Minibinder swaps against a Photobacterium DUF5062 protein

An arginine stood at the centre of the site, on a target helix with a glutamate one turn to either side. The target was a DUF5062 domain-containing protein from Photobacterium, and the binder was a 91-residue minibinder that met it with two helices and their connecting loop. Every complex was modelled, and every binding outcome was predicted from those models rather than measured.

Target sequence: MKKHKNEAKLLKKALELGFAFAKKQGFNDLDRGVGSTDRVECIYRLLVECKQITPLAVDKEDGVNMKHKLVLWISRLLPENHELLQ

Starting binder: SVLNHLKRLLRNYVRWFKAGWITAEMAMAFALTDLQLGAPYFSSKEALINALDSLIEALKELAEGESEETKKVIEKLIEVVKRFKEKVKSQ

Predicted structure:
Amino acid sequence: MKKHKNEAKLLKKALELGFAFAKKQGFNDLDRGVGSTDRVECIYRLLVECKQITPLAVDKEDGVNMKHKLVLWISRLLPENHELLQ
Amino acid sequence: SVLNHLKRLLRNYVRWFKAGWITAEMAMAFALTDLQLGAPYFSSKEALINALDSLIEALKELAEGESEETKKVIEKLIEVVKRFKEKVKSQ
């Protein structure tokens, strides 16, 4: 698993963008009654369904690897000179 | 195992539906995608069919004690699994 500088901040950004995208799709607020693991997994699956990321192999589909996929996703979308990518 | 992973995923989609996070339609789409991605990990067509039957039984158990709204979503997930099972059998 490859780690990025600012991985936690990148993950937060990915979840923010993912939630905004989910709301445009008609999803409700993801805050109520659920933990951070569920939030990561739900956004991950939404991105797979919308073909924004490729799915993990089934035997490697865990929380750590899902977080990494989200970090890679947001890193691709940010401008190359973005401070979180430095 | 892959079967246990699939059971966990489908239980999560019911839970996310109950929390208002996802629609029934999204739960069905997630489930179908999981079946498609997981199917190649079974050693044989027979093993896959047996796993799909076990998954249907797990969903029926999950429905016990749930509201009518939640039971309807679980039935939709069961239908997704049954349709996938029929596709597997026709191959």

Each mutant carried swaps in the binder and was compared with the reference, the best design up to that point.

1. Arg15→Asn removed a helix 1 salt bridge to target Asp38, and Thr33→Lys replaced a helix 2 residue hydrogen-bonded to target Glu49. The pair was expected to weaken binding greatly. No reliable complex emerged, so the lost salt bridge was only a possible cause.

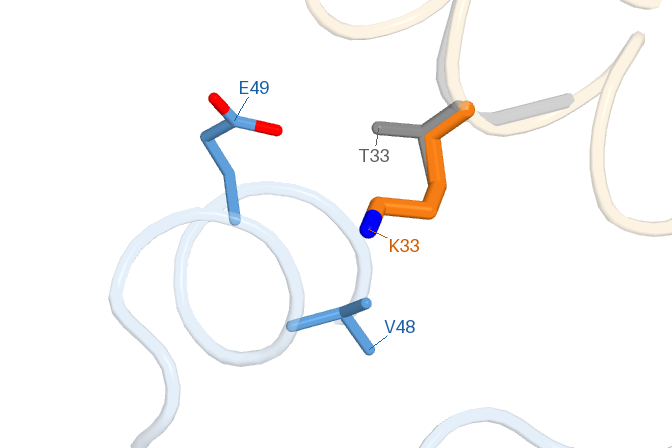
Thr33→Lys near target Val48 and Glu49, with the old side chain in gray, the new one in orange and target residues in blue. Dashes in these pictures mark polar contacts in a single prediction; the text goes by what most predictions agree on, which may be fewer bonds.

2. Trp21→Glu changed a loop residue lying against target Val34, Asp38, Arg39 and Cys42. In helix 2, Phe30→Asn removed a ring from target Arg45, Leu46 and Glu49, and Gly38→Tyr added one near target Val58. Introduced into the reference, the swaps produced a large predicted loss in binding. The binder could not be placed with confidence, perhaps because two aromatic contacts had given way to polar groups.

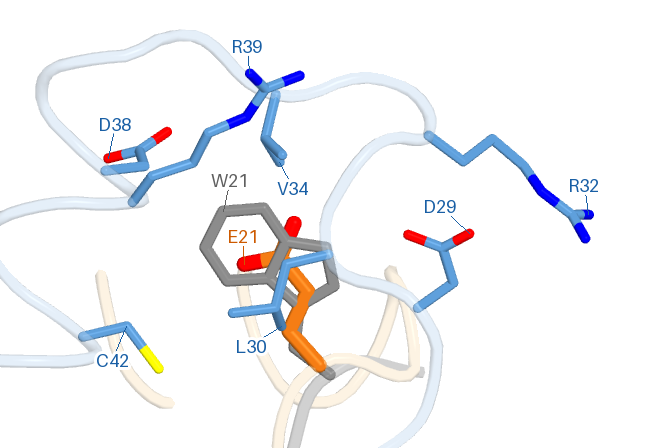
Trp21→Glu, laid onto the earlier pose, among target Leu30, Val34, Asp38, Arg39 and Cys42.

3. Met26→Phe changed a helix 2 residue resting on target Phe27. Once it was introduced, the modelled interaction strengthened. The ring reached target Gln25 and Leu46 as well as Phe27, and binder Trp21 gained a backbone-to-backbone hydrogen bond with target Asn28. The broader, stiffer side chain probably filled this largely nonpolar patch better. This mutant became the reference.

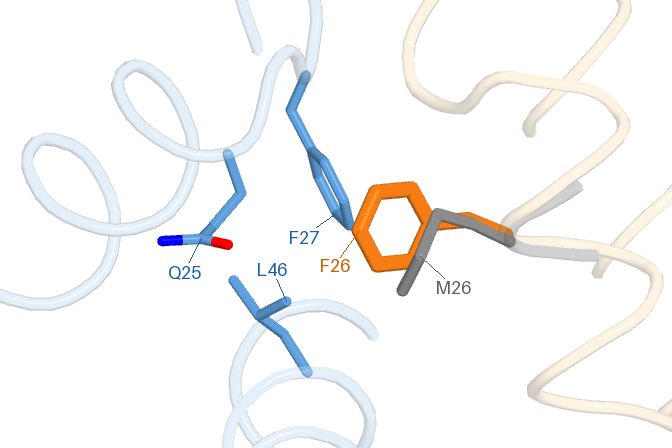
Met26→Phe with target Gln25, Phe27 and Leu46.

4. Tyr13→Phe altered a residue hydrogen-bonded to target Arg45, while Ala29→Glu and Leu37→Arg replaced residues touching target Glu49 and Pro55, respectively. Introduced into this binder, the set was a predicted setback. Phe13 still lay against target Arg45 but lacked the hydrogen bond, and Glu29 put a negative charge beside target Glu49. Either might have outweighed the new contacts that binder Arg37 and Tyr41 made with target Val58.

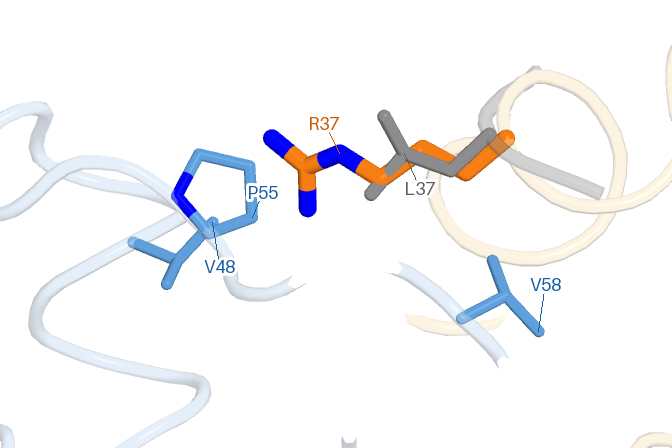
Leu37→Arg with target Val48, Pro55 and Val58.

5. Asn12→His changed a residue grazing target Glu41. In the loop, Trp21→Lys removed a ring from target Leu30, Val34 and Asp38, and Ile22→Val shortened a side chain on target Phe27. Introducing these swaps sharply decreased predicted affinity. The model found no dependable arrangement, leaving poorer loop packing a plausible but unconfirmed reason.

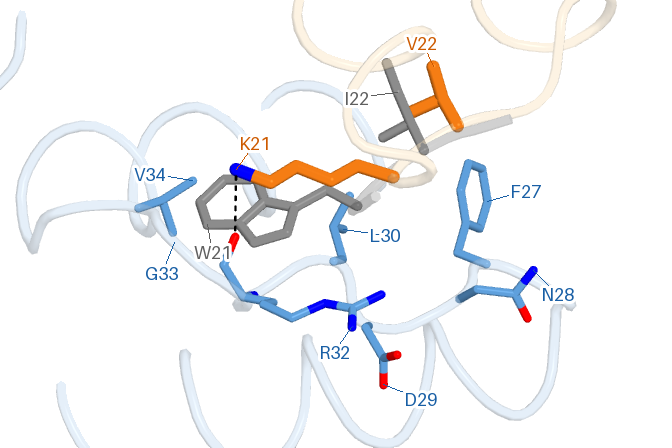
Trp21→Lys and Ile22→Val beside target Phe27, Asn28, Leu30 and Val34.

6. Leu9→Asp and Arg15→Lys both fell in helix 1, where the leucine leaned on target Arg45 and the arginine paired with target Asp38. Together they were expected to improve binding. Asp9 formed a salt bridge with target Arg45, Lys15 kept the bridge to target Asp38, and binder His5 settled against target Glu61. The added charge pair likely outweighed the closeness of Asp9 to that glutamate, although the swaps were not tested separately. Both were carried forward.

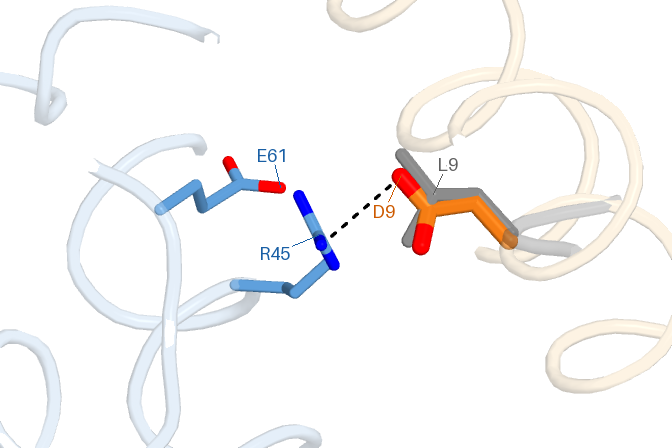
Leu9→Asp with target Arg45 and Glu61.

7. Trp21→Ile shrank the loop residue then touching target Leu30, Asp38 and Arg39. Thr33→Arg replaced the hydrogen-bond partner of target Glu49, and Asp34→Ser removed an acid bridged to target Arg45 but close to target Glu61. Once all three were introduced, the predicted interaction strengthened. Ile21 contacted target Leu30 and Val34 and kept its backbone bond, Arg33 formed a salt bridge with target Glu49, and Ser34 only brushed target Arg45. Binder Trp16 gained a hydrogen bond to target Asp38, and binder Phe30 reached target Phe27. Better-placed charges and a closer fit could both have contributed. The trio entered the reference.

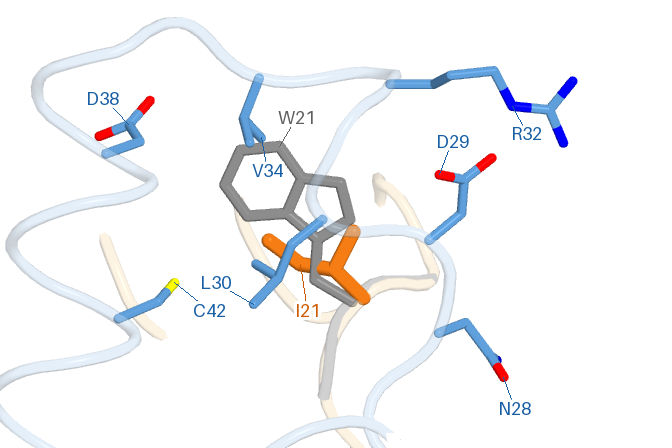
Trp21→Ile with target Asn28, Leu30, Val34 and Asp38.

8. Ile21→Tyr put a ring where isoleucine had met target Leu30 and Val34 and bonded through its backbone to target Asn28. The swap was a predicted setback for this binder. Tyr21 touched target Leu30 and Arg39 but lost the backbone bond. Binder Trp16 also lost its bond to target Asp38, and binder Phe30 its contact with target Phe27. Since the larger tryptophan had allowed the backbone bond, shape seemed a likelier cause than bulk alone.

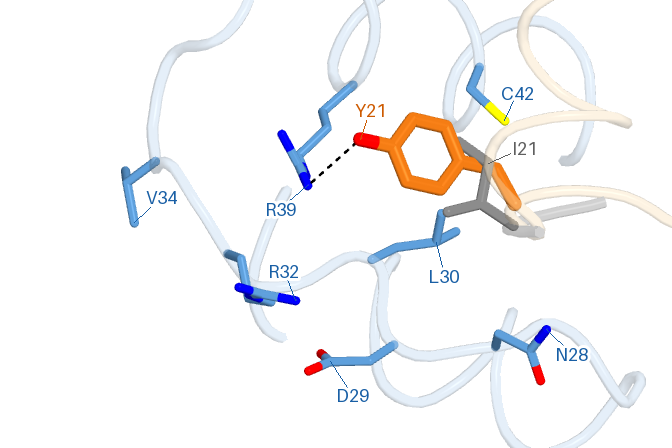
Ile21→Tyr with target Asn28, Leu30, Val34 and Arg39.

9. Asp9→Gln, Tyr13→Trp and Ser34→Glu changed three neighbours of target Arg45, which had supplied a salt bridge, a hydrogen bond with packing, and a glancing contact, respectively. Introducing them greatly decreased predicted affinity. The placement of the binder became uncertain; crowding around the arginine and loss of its polar partners were possible explanations.

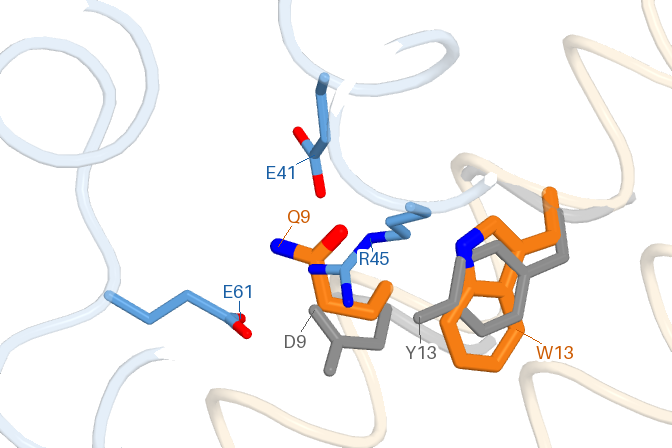
Asp9→Gln and Tyr13→Trp, laid onto the earlier pose, with target Glu41, Arg45 and Glu61.

10. Asn4→Arg changed a helix 1 position with no lasting target contact, and Asp9→Leu restored leucine in place of the acid bridged to target Arg45. The pair was expected to weaken binding. Arg4 found no steady partner, Leu9 merely lay against target Arg45, and binder His5 lost its packing on target Val58 and Glu61. This pointed to the value of the salt bridge, though an effect of Arg4 could not be excluded.

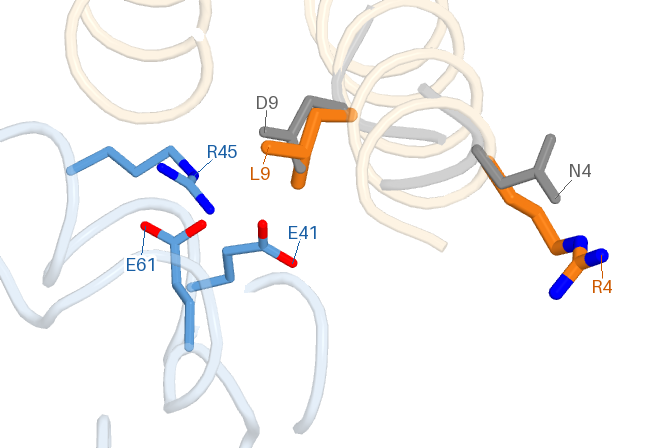
Asp9→Leu and Asn4→Arg with target Glu41, Arg45 and Glu61.

11. Val2→Arg and Thr23→Arg replaced residues that skimmed target Val58 and Gly26, respectively, while Arg33→Leu removed the salt bridge to target Glu49. Introduced into the reference, they produced a large loss in computed binding. Arg2 had no stable contact, Arg23 hydrogen-bonded to the backbone of target Gly26, and Leu33 rested on target Val48. Binder Trp16 lost its bond to target Asp38. The new contacts apparently could not repay the lost polar ones.

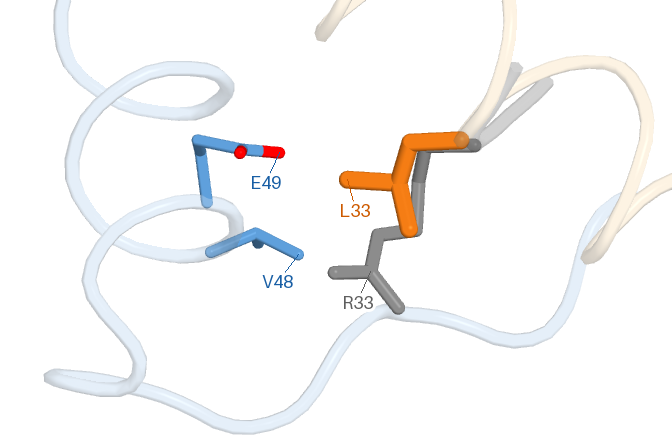
Arg33→Leu with target Val48 and Glu49.

12. Arg8→Asp reversed a charge paired with target Glu41, and Phe30→Met removed a ring spanning target Phe27, Arg45, Leu46 and Glu49. Once they were introduced, the modelled interaction weakened severely. No trustworthy complex remained to inspect, but repulsion from target Glu41 and thinner central packing were both credible causes.

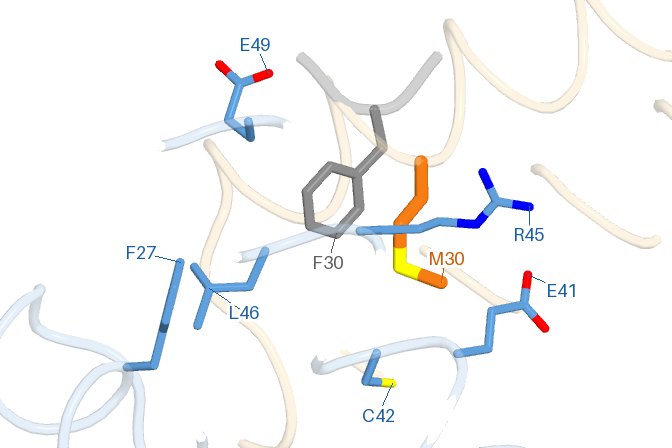
Phe30→Met with target Phe27, Arg45, Leu46 and Glu49.

13. Arg33→Lys changed the residue that both lay along target Glu49 and paired with its charge, and Leu37→Gly removed a side chain from target Pro55. In this binder, the pair was a predicted setback. Lys33 kept the salt bridge without the packing, and Gly37 scarcely reached target Val58. Less buried surface, or glycine's tendency to loosen helices, may have been responsible.

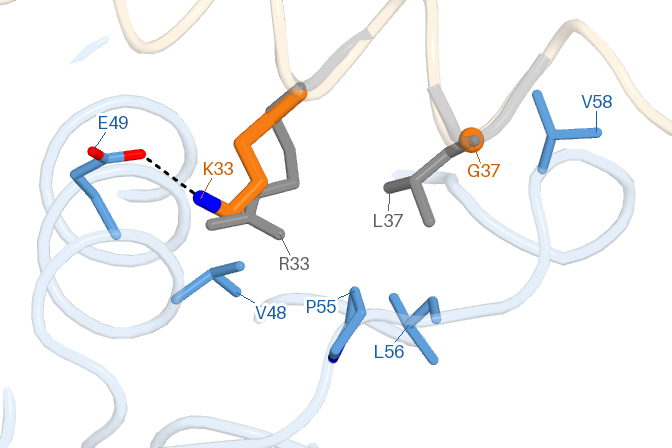
Arg33→Lys and Leu37→Gly with target Glu49, Pro55 and Val58.

14. Val2→Ile and Ala29→Gly altered marginal contacts with target Val58 and Glu49, respectively. His5→Arg replaced a ring that touched target Val58 and Glu61 and hydrogen-bonded to the latter. Introducing the three markedly decreased predicted affinity. Ile2 and Gly29 stayed marginal, and Arg5 touched both of histidine's partners and made backbone hydrogen bonds there. Binder Trp16 lost its bond to target Asp38, but the contacts did not readily explain so large a drop.

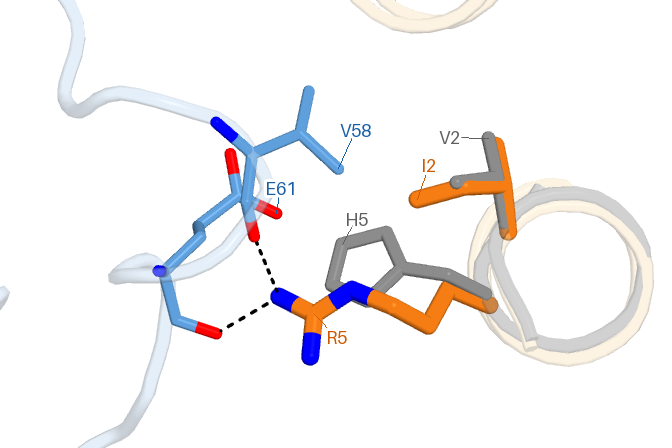
His5→Arg and Val2→Ile with target Val58 and Glu61.

15. Trp16→Phe replaced an indole that hydrogen-bonded to target Asp38 and covered target Glu41, Cys42 and Arg45. It came with Ile21→Tyr, at the contact with target Leu30 and Val34, and Ala24→Glu, which had no steady partner to lose. The set was expected to weaken binding greatly. No convincing complex formed. Phenylalanine's smaller ring and lack of a hydrogen-bond donor may have compounded the cost of Tyr21 seen in mutant 8.

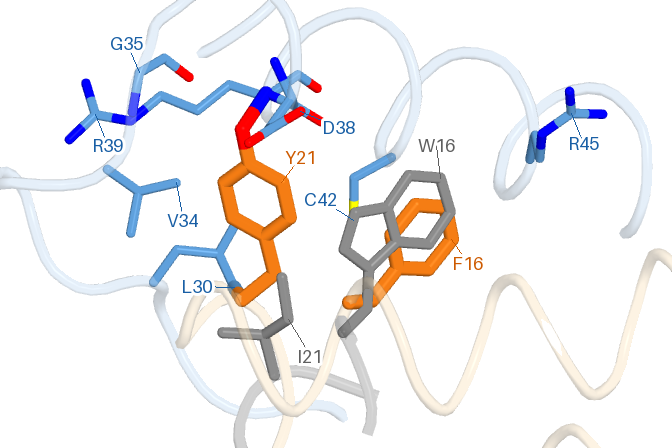
Ile21→Tyr and Trp16→Phe with target Leu30, Val34, Asp38, Cys42 and Arg45.

16. His5→Leu removed the hydrogen bond to target Glu61, and Ile21→Met put an unbranched chain at the contact with target Leu30 and Val34. Introduced into the reference, they produced a predicted loss in binding. Leu5 only grazed target Val58. Met21 additionally reached target Cys42, but both it and binder Gly20 lost their backbone bonds to target Asn28, and binder Trp16 lost its bond to target Asp38. The extra packing probably did not offset the missing hydrogen bonds.

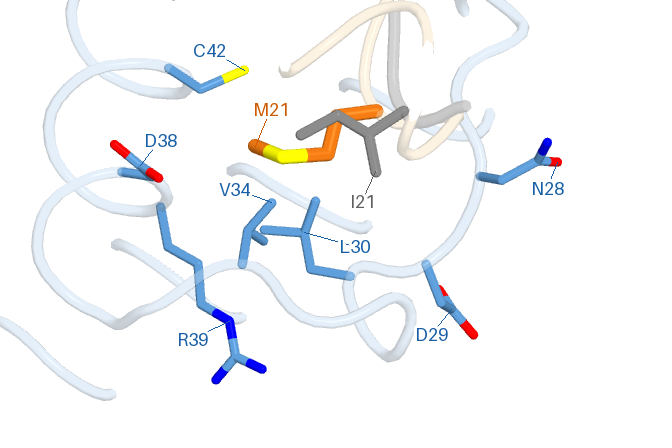
Ile21→Met with target Asn28, Leu30, Val34 and Cys42.

The best design overall was mutant 7, which carried Leu9→Asp, Arg15→Lys, Trp21→Ile, Met26→Phe, Thr33→Arg and Asp34→Ser. It was predicted to bind far better than the start, with a confidently modelled interface.

Final binder: SVLNHLKRDLRNYVKWFKAGIITAEFAMAFALRSLQLGAPYFSSKEALINALDSLIEALKELAEGESEETKKVIEKLIEVVKRFKEKVKSQ

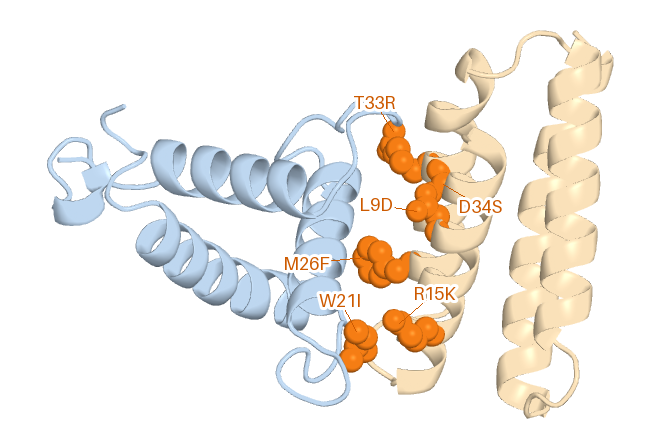
The whole final complex, with the target in pale blue, the binder in pale orange and side chains that differ from the start as orange spheres.

The predictions favored surrounding target Arg45 with an acid at binder position 9 and the rings of binder Tyr13, Trp16 and Phe30. The target's acids were met by complementary binder residues: Asp38 by Lys15 and the Trp16 indole, Glu41 by Arg8, Glu49 by Arg33, and Glu61 by His5. For nonpolar packing, the models favored binder Phe26 and Ile22 on target Phe27, binder Leu37 on target Pro55, and a compact, branched Ile21 in a binder loop whose backbone bonded to target Asn28.

They disfavored tyrosine at binder position 21, and combinations that put a charge there, trimmed the central rings, introduced glycine into helix 2, or took the positive charge from positions 8, 15 or 33. Only the preferences for Phe26 over methionine and Ile21 over tyrosine rested on single swaps; the rest were inferred from swaps made together.